Scientist: A glutamate juts from a helix on our target, UPF0235 protein CVV42_15280 from unclassified Candidatus Riflebacteria, with a valine and an isoleucine beside it. The starting design is a 94-residue minibinder.

The target sequence is MAAELCIKQTPEGSVIMVLAVVRSSRTEIVDLHQERCRIKVKGAPVDGEANAELTGFLAKTFGVPKSKVSLKQGQTSRQKAFLLRGLDYGQAVEILDGILNRKER

The starting binder is NEEEELKELVRKIWRKYRNSKAYRAFFRLYVDFVQKNDVDDELYDKLKLKFRKFLVNFYKKVGGEEDKKIIKKYLKELKEDLEEVVEEYKKAKQ

A model of the two together, with the target as the first chain:
Amino acid sequence: MAAELCIKQTPEGSVIMVLAVVRSSRTEIVDLHQERCRIKVKGAPVDGEANAELTGFLAKTFGVPKSKVSLKQGQTSRQKAFLLRGLDYGQAVEILDGILNRKER
Amino acid sequence: NEEEELKELVRKIWRKYRNSKAYRAFFRLYVDFVQKNDVDDELYDKLKLKFRKFLVNFYKKVGGEEDKKIIKKYLKELKEDLEEVVEEYKKAKQ
């Protein structure tokens, strides 16, 4: 499954590897690119605002409380890693696969 | 440590049954249930625990069963279990 390429299992939960595409009209998952989930991010191109937007988006997308989503790498980079604390690896993979499969149709 | 054992059992179940109709139906119901609510950390953990235990119980009792009537029965049971968790949580908060 393609989603396994961008999701890592850790003792704390699932980590999603992201490639942010900023300055978009809306926030949405696009596809996989070089083992990262490419996500359009609405609004300003930098740092704190993009990170906050992604945090809320990932919380909603993966069905976890926002407090369980944290940026682990990429504060100022488009290549980011977000921890989804306590989310089982299989659940993360299946959620992302479902989204990616709908996009291919 | 009990939590870690449960996580590993659920991971093994997922690896074996992730493409089965039963697993996909249970997972869809659980995810939809959690996403439609704005769950806080405590309720999320309670729902997650219930779902993990449901999966382990289902696959221990019926294995890889794909009979639609059996799946429908357990889907009803899962929904009721999740609703009970929410109801008990709300009562405890009063």

How do they meet?

Colleague: That glutamate, target Glu94, touches the binder's Trp14 in helix 1, Arg18 in the following loop and Phe27 in helix 2. Binder helix 3 runs past the target's Pro65, Lys68, Gly86 and Asp88. All the structures and binding shifts here come from a computer model rather than from measurement.

Scientist: What happens to the binder with Arg28→Leu/Asp45→Asn?

Colleague: Predicted affinity is far lower. Asp45, in helix 3, forms a salt bridge with target Lys68, which neutral asparagine cannot do, while Arg28 in helix 2 has no steady partner. The lost charge is a plausible cause, but the mutant has no reliable pose and the changes come together. We keep the starting design.

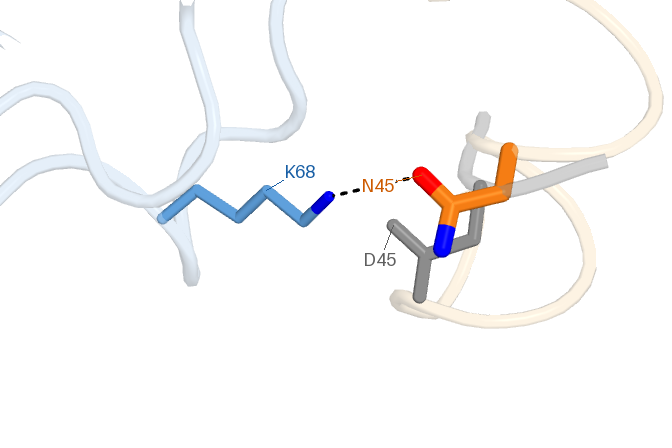
Asp45→Asn beside target Lys68, with the old side chain gray, the new one orange and the target's residues blue. Each close-up shows one of several predicted models, with close polar atoms joined by dashes; a bond that most other predictions lack is treated as absent in the text.

Scientist: And Phe27→Val?

Colleague: This is predicted to boost binding, and it becomes the working design. Phenylalanine rests against the target's Gln91, Glu94 and Ile95, whereas valine here touches just Glu94. The binder's Trp14 and Arg18 let go of Glu94, but its Arg24 now meets that residue and its Phe51 reaches target Gln91. A smaller side chain may let the neighboring helices settle differently.

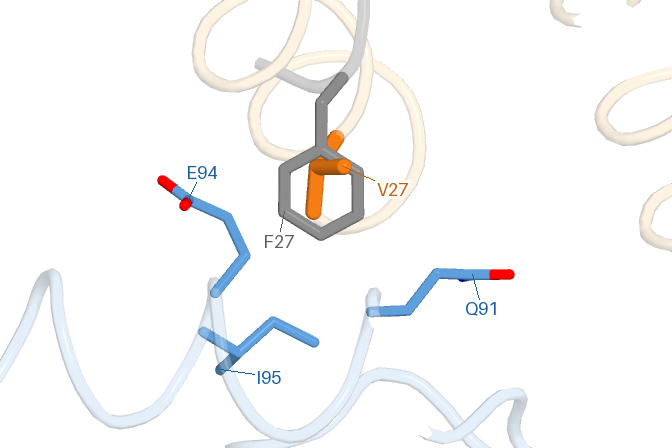
Phe27→Val with target Gln91, Glu94 and Ile95.

Scientist: What about Asn19→Gly/Val31→Lys?

Colleague: Predicted affinity is higher, so both changes carry forward. Asn19 has no lasting contact, but glycine, which allows unusual loop angles, hydrogen-bonds through its backbone to target Glu94. In helix 2, Lys31 keeps valine's contact with target Ile95 and adds Phe62, as its long hydrocarbon stem permits. Binder Tyr30 also meets target Gln91. Either change could supply the gain.

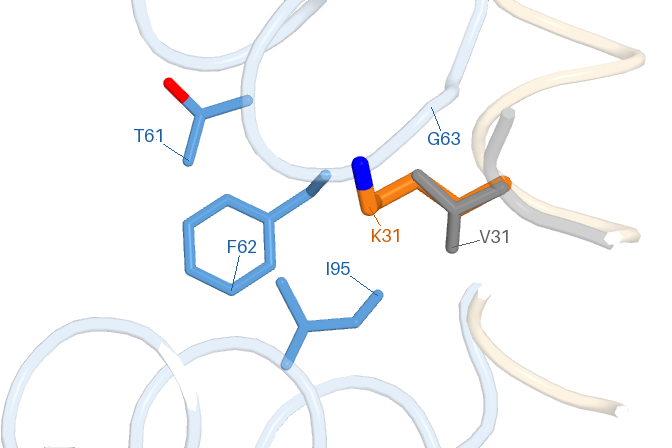
Val31→Lys with target Thr61, Phe62, Gly63 and Ile95.

Scientist: How does Trp14→Tyr/Arg52→Met fare?

Colleague: It is predicted to diminish binding sharply, so the working design stays. Tryptophan covers the target's Tyr89, Gly90 and Val93. The smaller tyrosine loses Val93, though it hydrogen-bonds to target Glu4. In helix 3, methionine gives up Arg52's salt bridge to target Asp88 and finds no replacement. Reduced nonpolar cover and the missing charge may both matter.

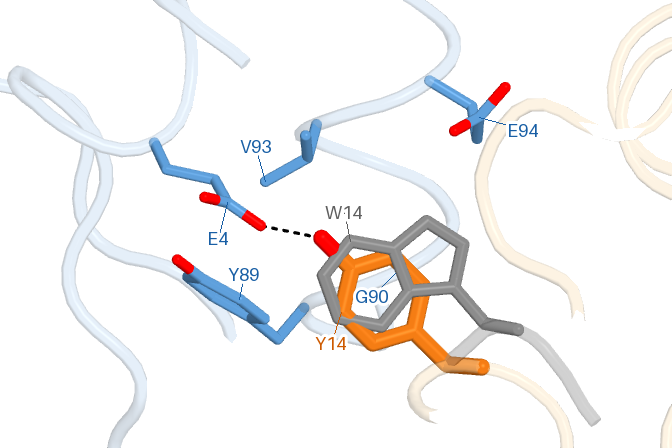
Trp14→Tyr with target Glu4, Tyr89, Gly90, Val93 and Glu94.

Scientist: Suppose we make Asp41→Glu/Tyr44→Leu in helix 3.

Colleague: Predicted affinity is much lower, and neither is kept. Asp41 hydrogen-bonds to target Ser67, lies against Lys68 and pairs with Arg85, while Tyr44 spreads over the target's Val64, Pro65 and Lys68. Glutamate may overshoot its partners, and leucine lacks a flat ring. The mutant cannot be placed with confidence, so these are inferences.

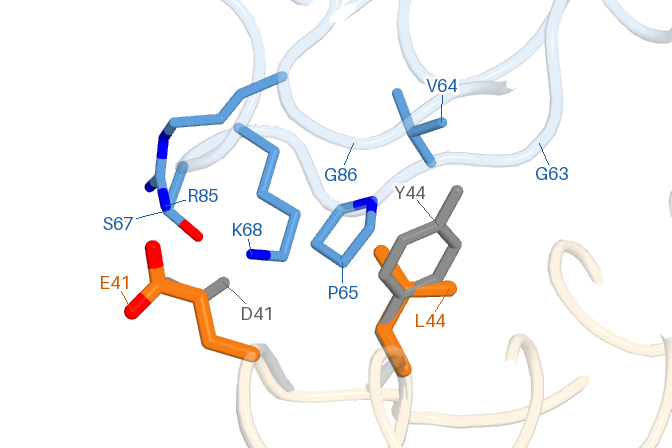
Tyr44→Leu and Asp41→Glu, laid onto the earlier pose, near target Val64, Pro65, Ser67, Lys68 and Arg85.

Scientist: Then Asp40→Ser/Lys48→Glu?

Colleague: The pair is predicted to diminish binding greatly and is set aside. Asp40, in the loop before helix 3, only grazes target Pro65, and Lys48, within that helix, only grazes target Gly86. Such light contacts explain little, and no dependable pose emerges. Possibly a negative charge at 48 is repelled by the nearby target Asp88.

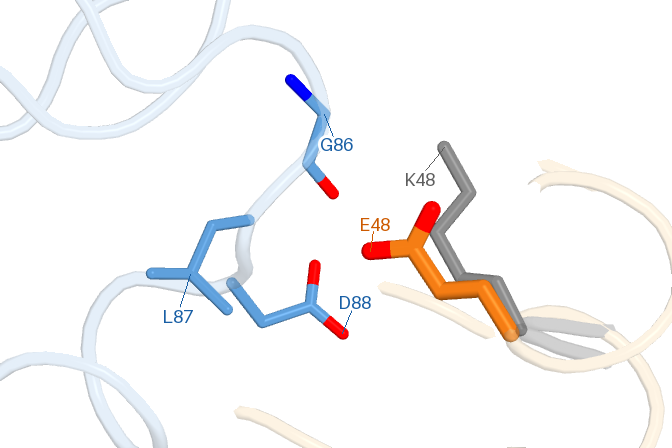
Lys48→Glu, laid onto the earlier pose, with target Gly86, Leu87 and Asp88.

Scientist: What does Tyr30→Phe/Lys48→Gln do?

Colleague: Predicted affinity is higher, and this is the new working design. Glutamine's neutral amide, able to donate and accept hydrogen bonds, engages the target's Gly86 backbone and Gln91. Binder Tyr44 now touches Gly86 too, and binder Arg52 bonds to its backbone. Phe30 only brushes target Gln91, where tyrosine packed, and binder Gln35 stops packing against target Lys60. The contacts suggest Gln48 is responsible, though it is never tested alone.

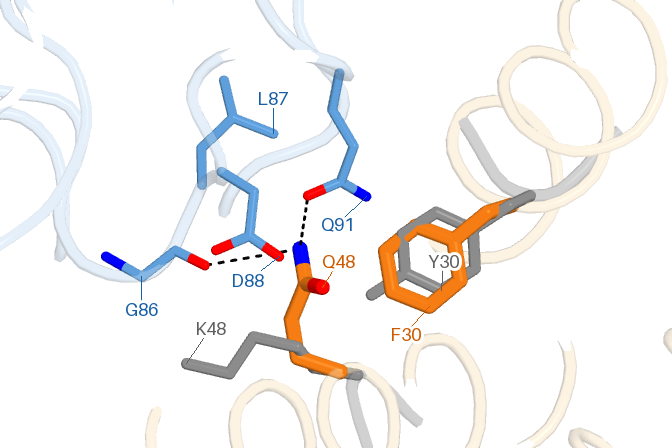
Lys48→Gln and Tyr30→Phe with target Gly86, Leu87, Asp88 and Gln91.

Scientist: How about Lys7→Arg/Arg18→Trp?

Colleague: Predicted affinity is about the same, so we leave the working design alone. Lys7, in helix 1, skims the target's Pro11 and Asp88, and arginine makes a salt bridge to Asp88. Meanwhile, Trp18 exchanges Arg18's salt bridges with target Glu4 and Asp97 for packing on target Met1. A gain and a loss may cancel.

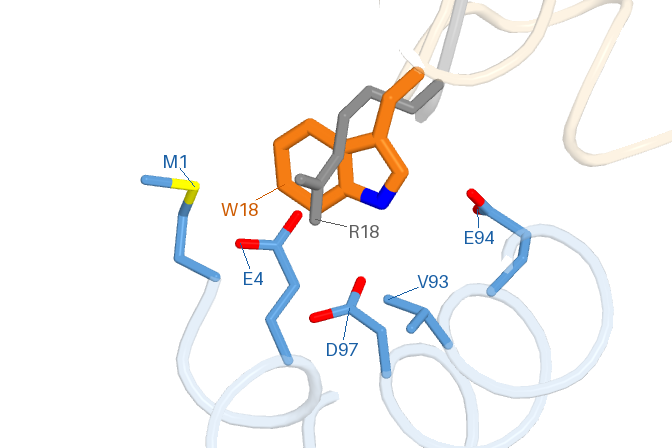
Arg18→Trp with target Met1, Glu4, Val93, Glu94 and Asp97.

Scientist: And Lys7→Val/Phe30→Glu?

Colleague: A large drop in affinity is predicted, and both are discarded. Val7 and Glu30 lose the faint contacts of their predecessors, including Phe30's with target Gln91. The binder's Arg24 and Val27 also come away from target Glu94. Perhaps an acid at 30 disturbs helix 2 near that acidic patch, although valine, a poor helix former, could contribute.

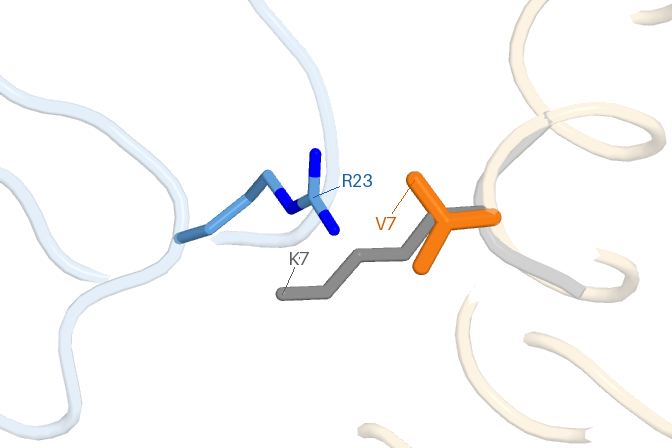
Lys7→Val, with the old binder laid onto the new pose, and target Arg23.

Scientist: What about Tyr44→Phe by itself?

Colleague: Predicted binding is essentially unchanged, and tyrosine stays. Either ring covers the target's Val64, Pro65, Lys68 and Gly86, so the hydroxyl appears dispensable. Nearby, binder Gln48 gains a hydrogen bond to target Asp88, while binder Arg52 loses its bond to the target's Gly86 backbone.

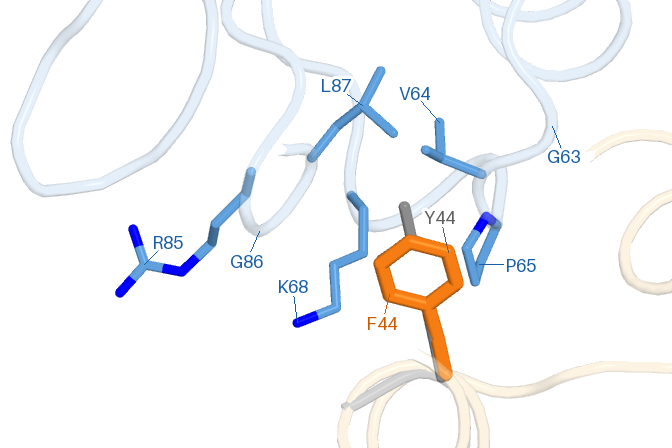
Tyr44→Phe with target Val64, Pro65, Lys68 and Gly86 among its neighbors.

Scientist: What comes of Arg11→Leu/Arg52→Phe?

Colleague: These are predicted to diminish binding steeply, and we keep neither. Arg11, in helix 1, hydrogen-bonds to target Gln9, and Arg52 holds the target's Gly86 backbone and Asp88. Nonpolar replacements can do neither job. The binder adopts another pose, with Phe52 on target Val46 and Leu11 just reaching target Gly48, Gln75 and Thr76. The arginines probably help fix its position.

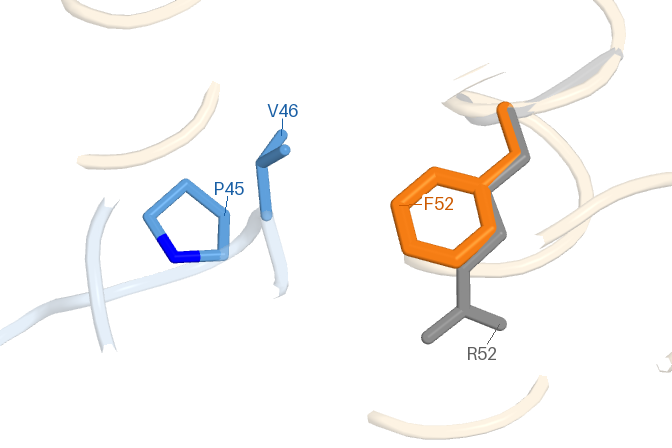
Arg52→Phe, with the old binder laid onto the new pose, beside target Pro45 and Val46.

Scientist: And Val10→Ala/Val27→Thr?

Colleague: Predicted affinity holds roughly level, so the working design stands. Either residue at 10, in helix 1, scarcely reaches target Asp88. Val27 by now touches the target's Gln91, Glu94 and Ile95, and the similarly shaped threonine keeps Gln91 and Ile95. Binder Arg24 also leaves Glu94, but binder Trp14 packs and hydrogen-bonds there, perhaps compensating.

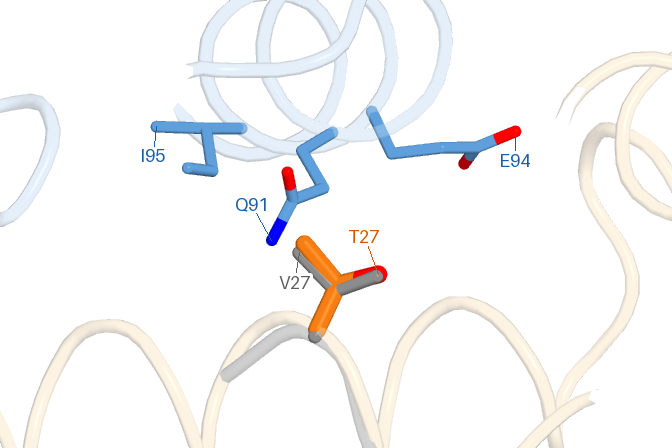
Val27→Thr with target Gln91, Glu94 and Ile95.

Scientist: What if the combination is Lys7→Met/Val27→Thr?

Colleague: No real shift in binding is predicted, and neither carries forward. Threonine again sits on target Gln91 and Ile95, and methionine lightly touches target Asp88, suggesting that position 7 can do without a charge. Binder Arg28 comes close to the like-charged target Arg102, with no evident net cost.

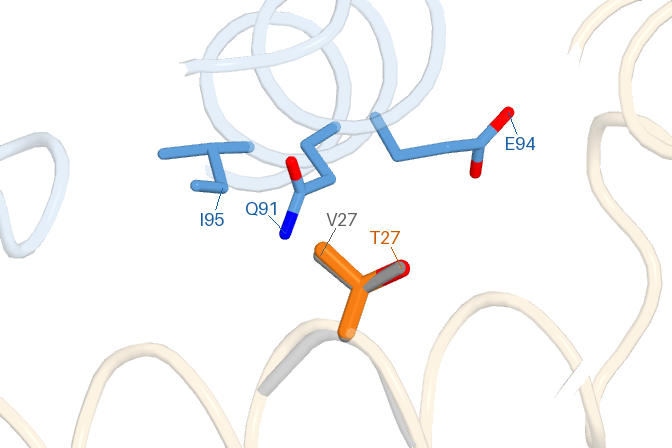
Val27→Thr in this mutant, with target Gln91, Glu94 and Ile95.

Scientist: How does Gly19→Asn/Gln35→Glu turn out?

Colleague: Predicted affinity is far lower, so we retain the working design. Restoring asparagine removes the loop's backbone bond to target Glu94. In helix 2, Gln35 hydrogen-bonds to the backbone of target Lys60, while glutamate, lacking a side-chain donor, merely rests against that residue. Binder Tyr23 gains a bond to the target's Gly90 backbone, apparently too little to make up for the losses.

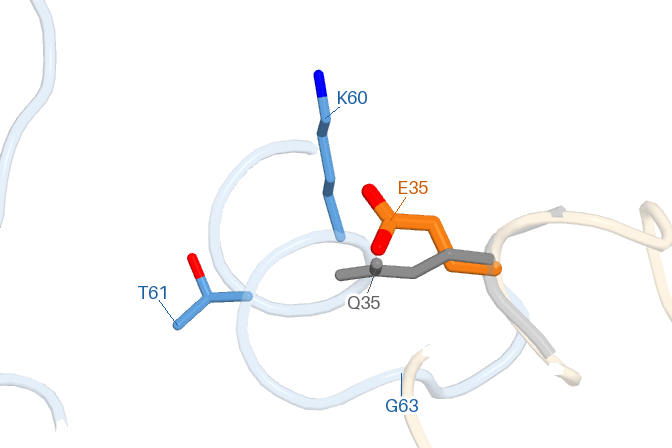
Gln35→Glu with target Lys60, Thr61 and Gly63.

Scientist: What about Glu87→Lys/Ala92→Lys?

Colleague: They leave predicted affinity about where it is and are not adopted. Both lie in helix 4, with no steady target contact before or after, so the added positive charge seems to matter little there. Binder Arg28 again approaches target Arg102.

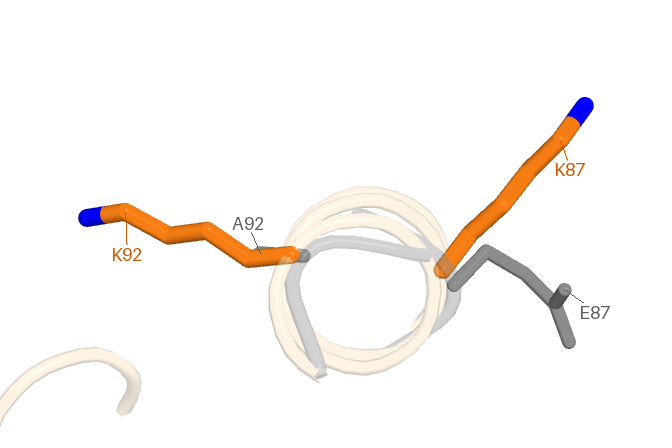
Glu87→Lys and Ala92→Lys, with no target residue close enough to draw.

Scientist: And Lys31→Arg/Gln35→Lys?

Colleague: Predicted affinity is similar, and the working design remains. Arginine preserves the packing on target Phe62 and Ile95, though its charge nears target Arg102. Lys35 trades the backbone bond to target Lys60 for simple packing. Since that loss is tolerated here, the drop with Gly19→Asn/Gln35→Glu more likely reflects the missing glycine or the added acid.

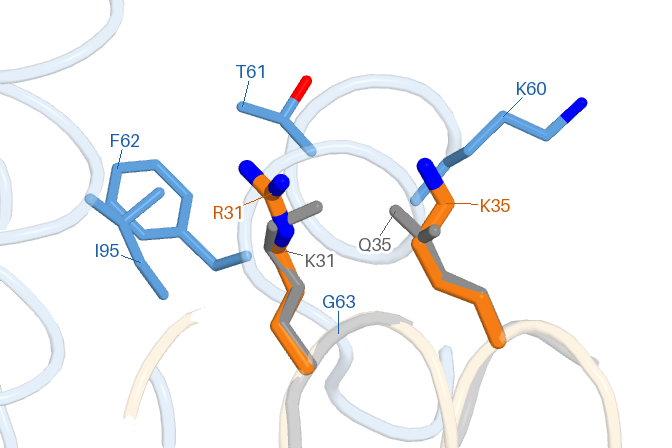
Lys31→Arg and Gln35→Lys with target Lys60, Thr61, Phe62, Gly63 and Ile95.

Scientist: Which design is best overall?

Colleague: The one carrying Asn19→Gly/Phe27→Val/Tyr30→Phe/Val31→Lys/Lys48→Gln. Its predicted affinity is far higher than the starting design's, and its interface is modelled with confidence.

Its sequence is NEEEELKELVRKIWRKYRGSKAYRAFVRLFKDFVQKNDVDDELYDKLQLKFRKFLVNFYKKVGGEEDKKIIKKYLKELKEDLEEVVEEYKKAKQ

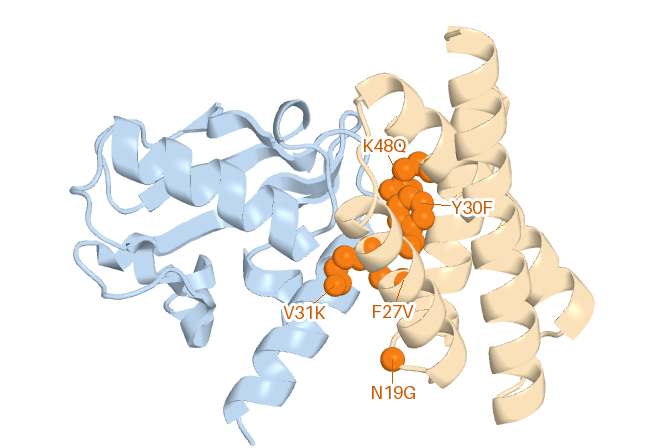
The final complex, with the target pale blue, the binder pale orange and side chains that differ from the start as orange spheres.

Scientist: So what does this target want from a binder?

Colleague: Along the target helix bearing Glu94, the predictions favor a broad tryptophan at binder position 14, glycine at 19 offering its backbone, and a compact valine or threonine at 27. A long lysine or arginine at 31 spans the target's Phe62 and Ile95.

In binder helix 3, they favor aspartates at 41 and 45 facing target Arg85 and Lys68, an aromatic ring at 44 over target Val64 and Pro65, and glutamine at 48 for the target's Gly86 backbone and Gln91. Arginines at binder positions 11 and 52 engage target Gln9 and Asp88.

The predictions argue against nonpolar replacements for those arginines, a bulky ring at 27, and glutamate at 30, 35 or 48. Apart from position 27 and the ring at 44, these preferences rest on paired changes, so each individual assignment remains an inference.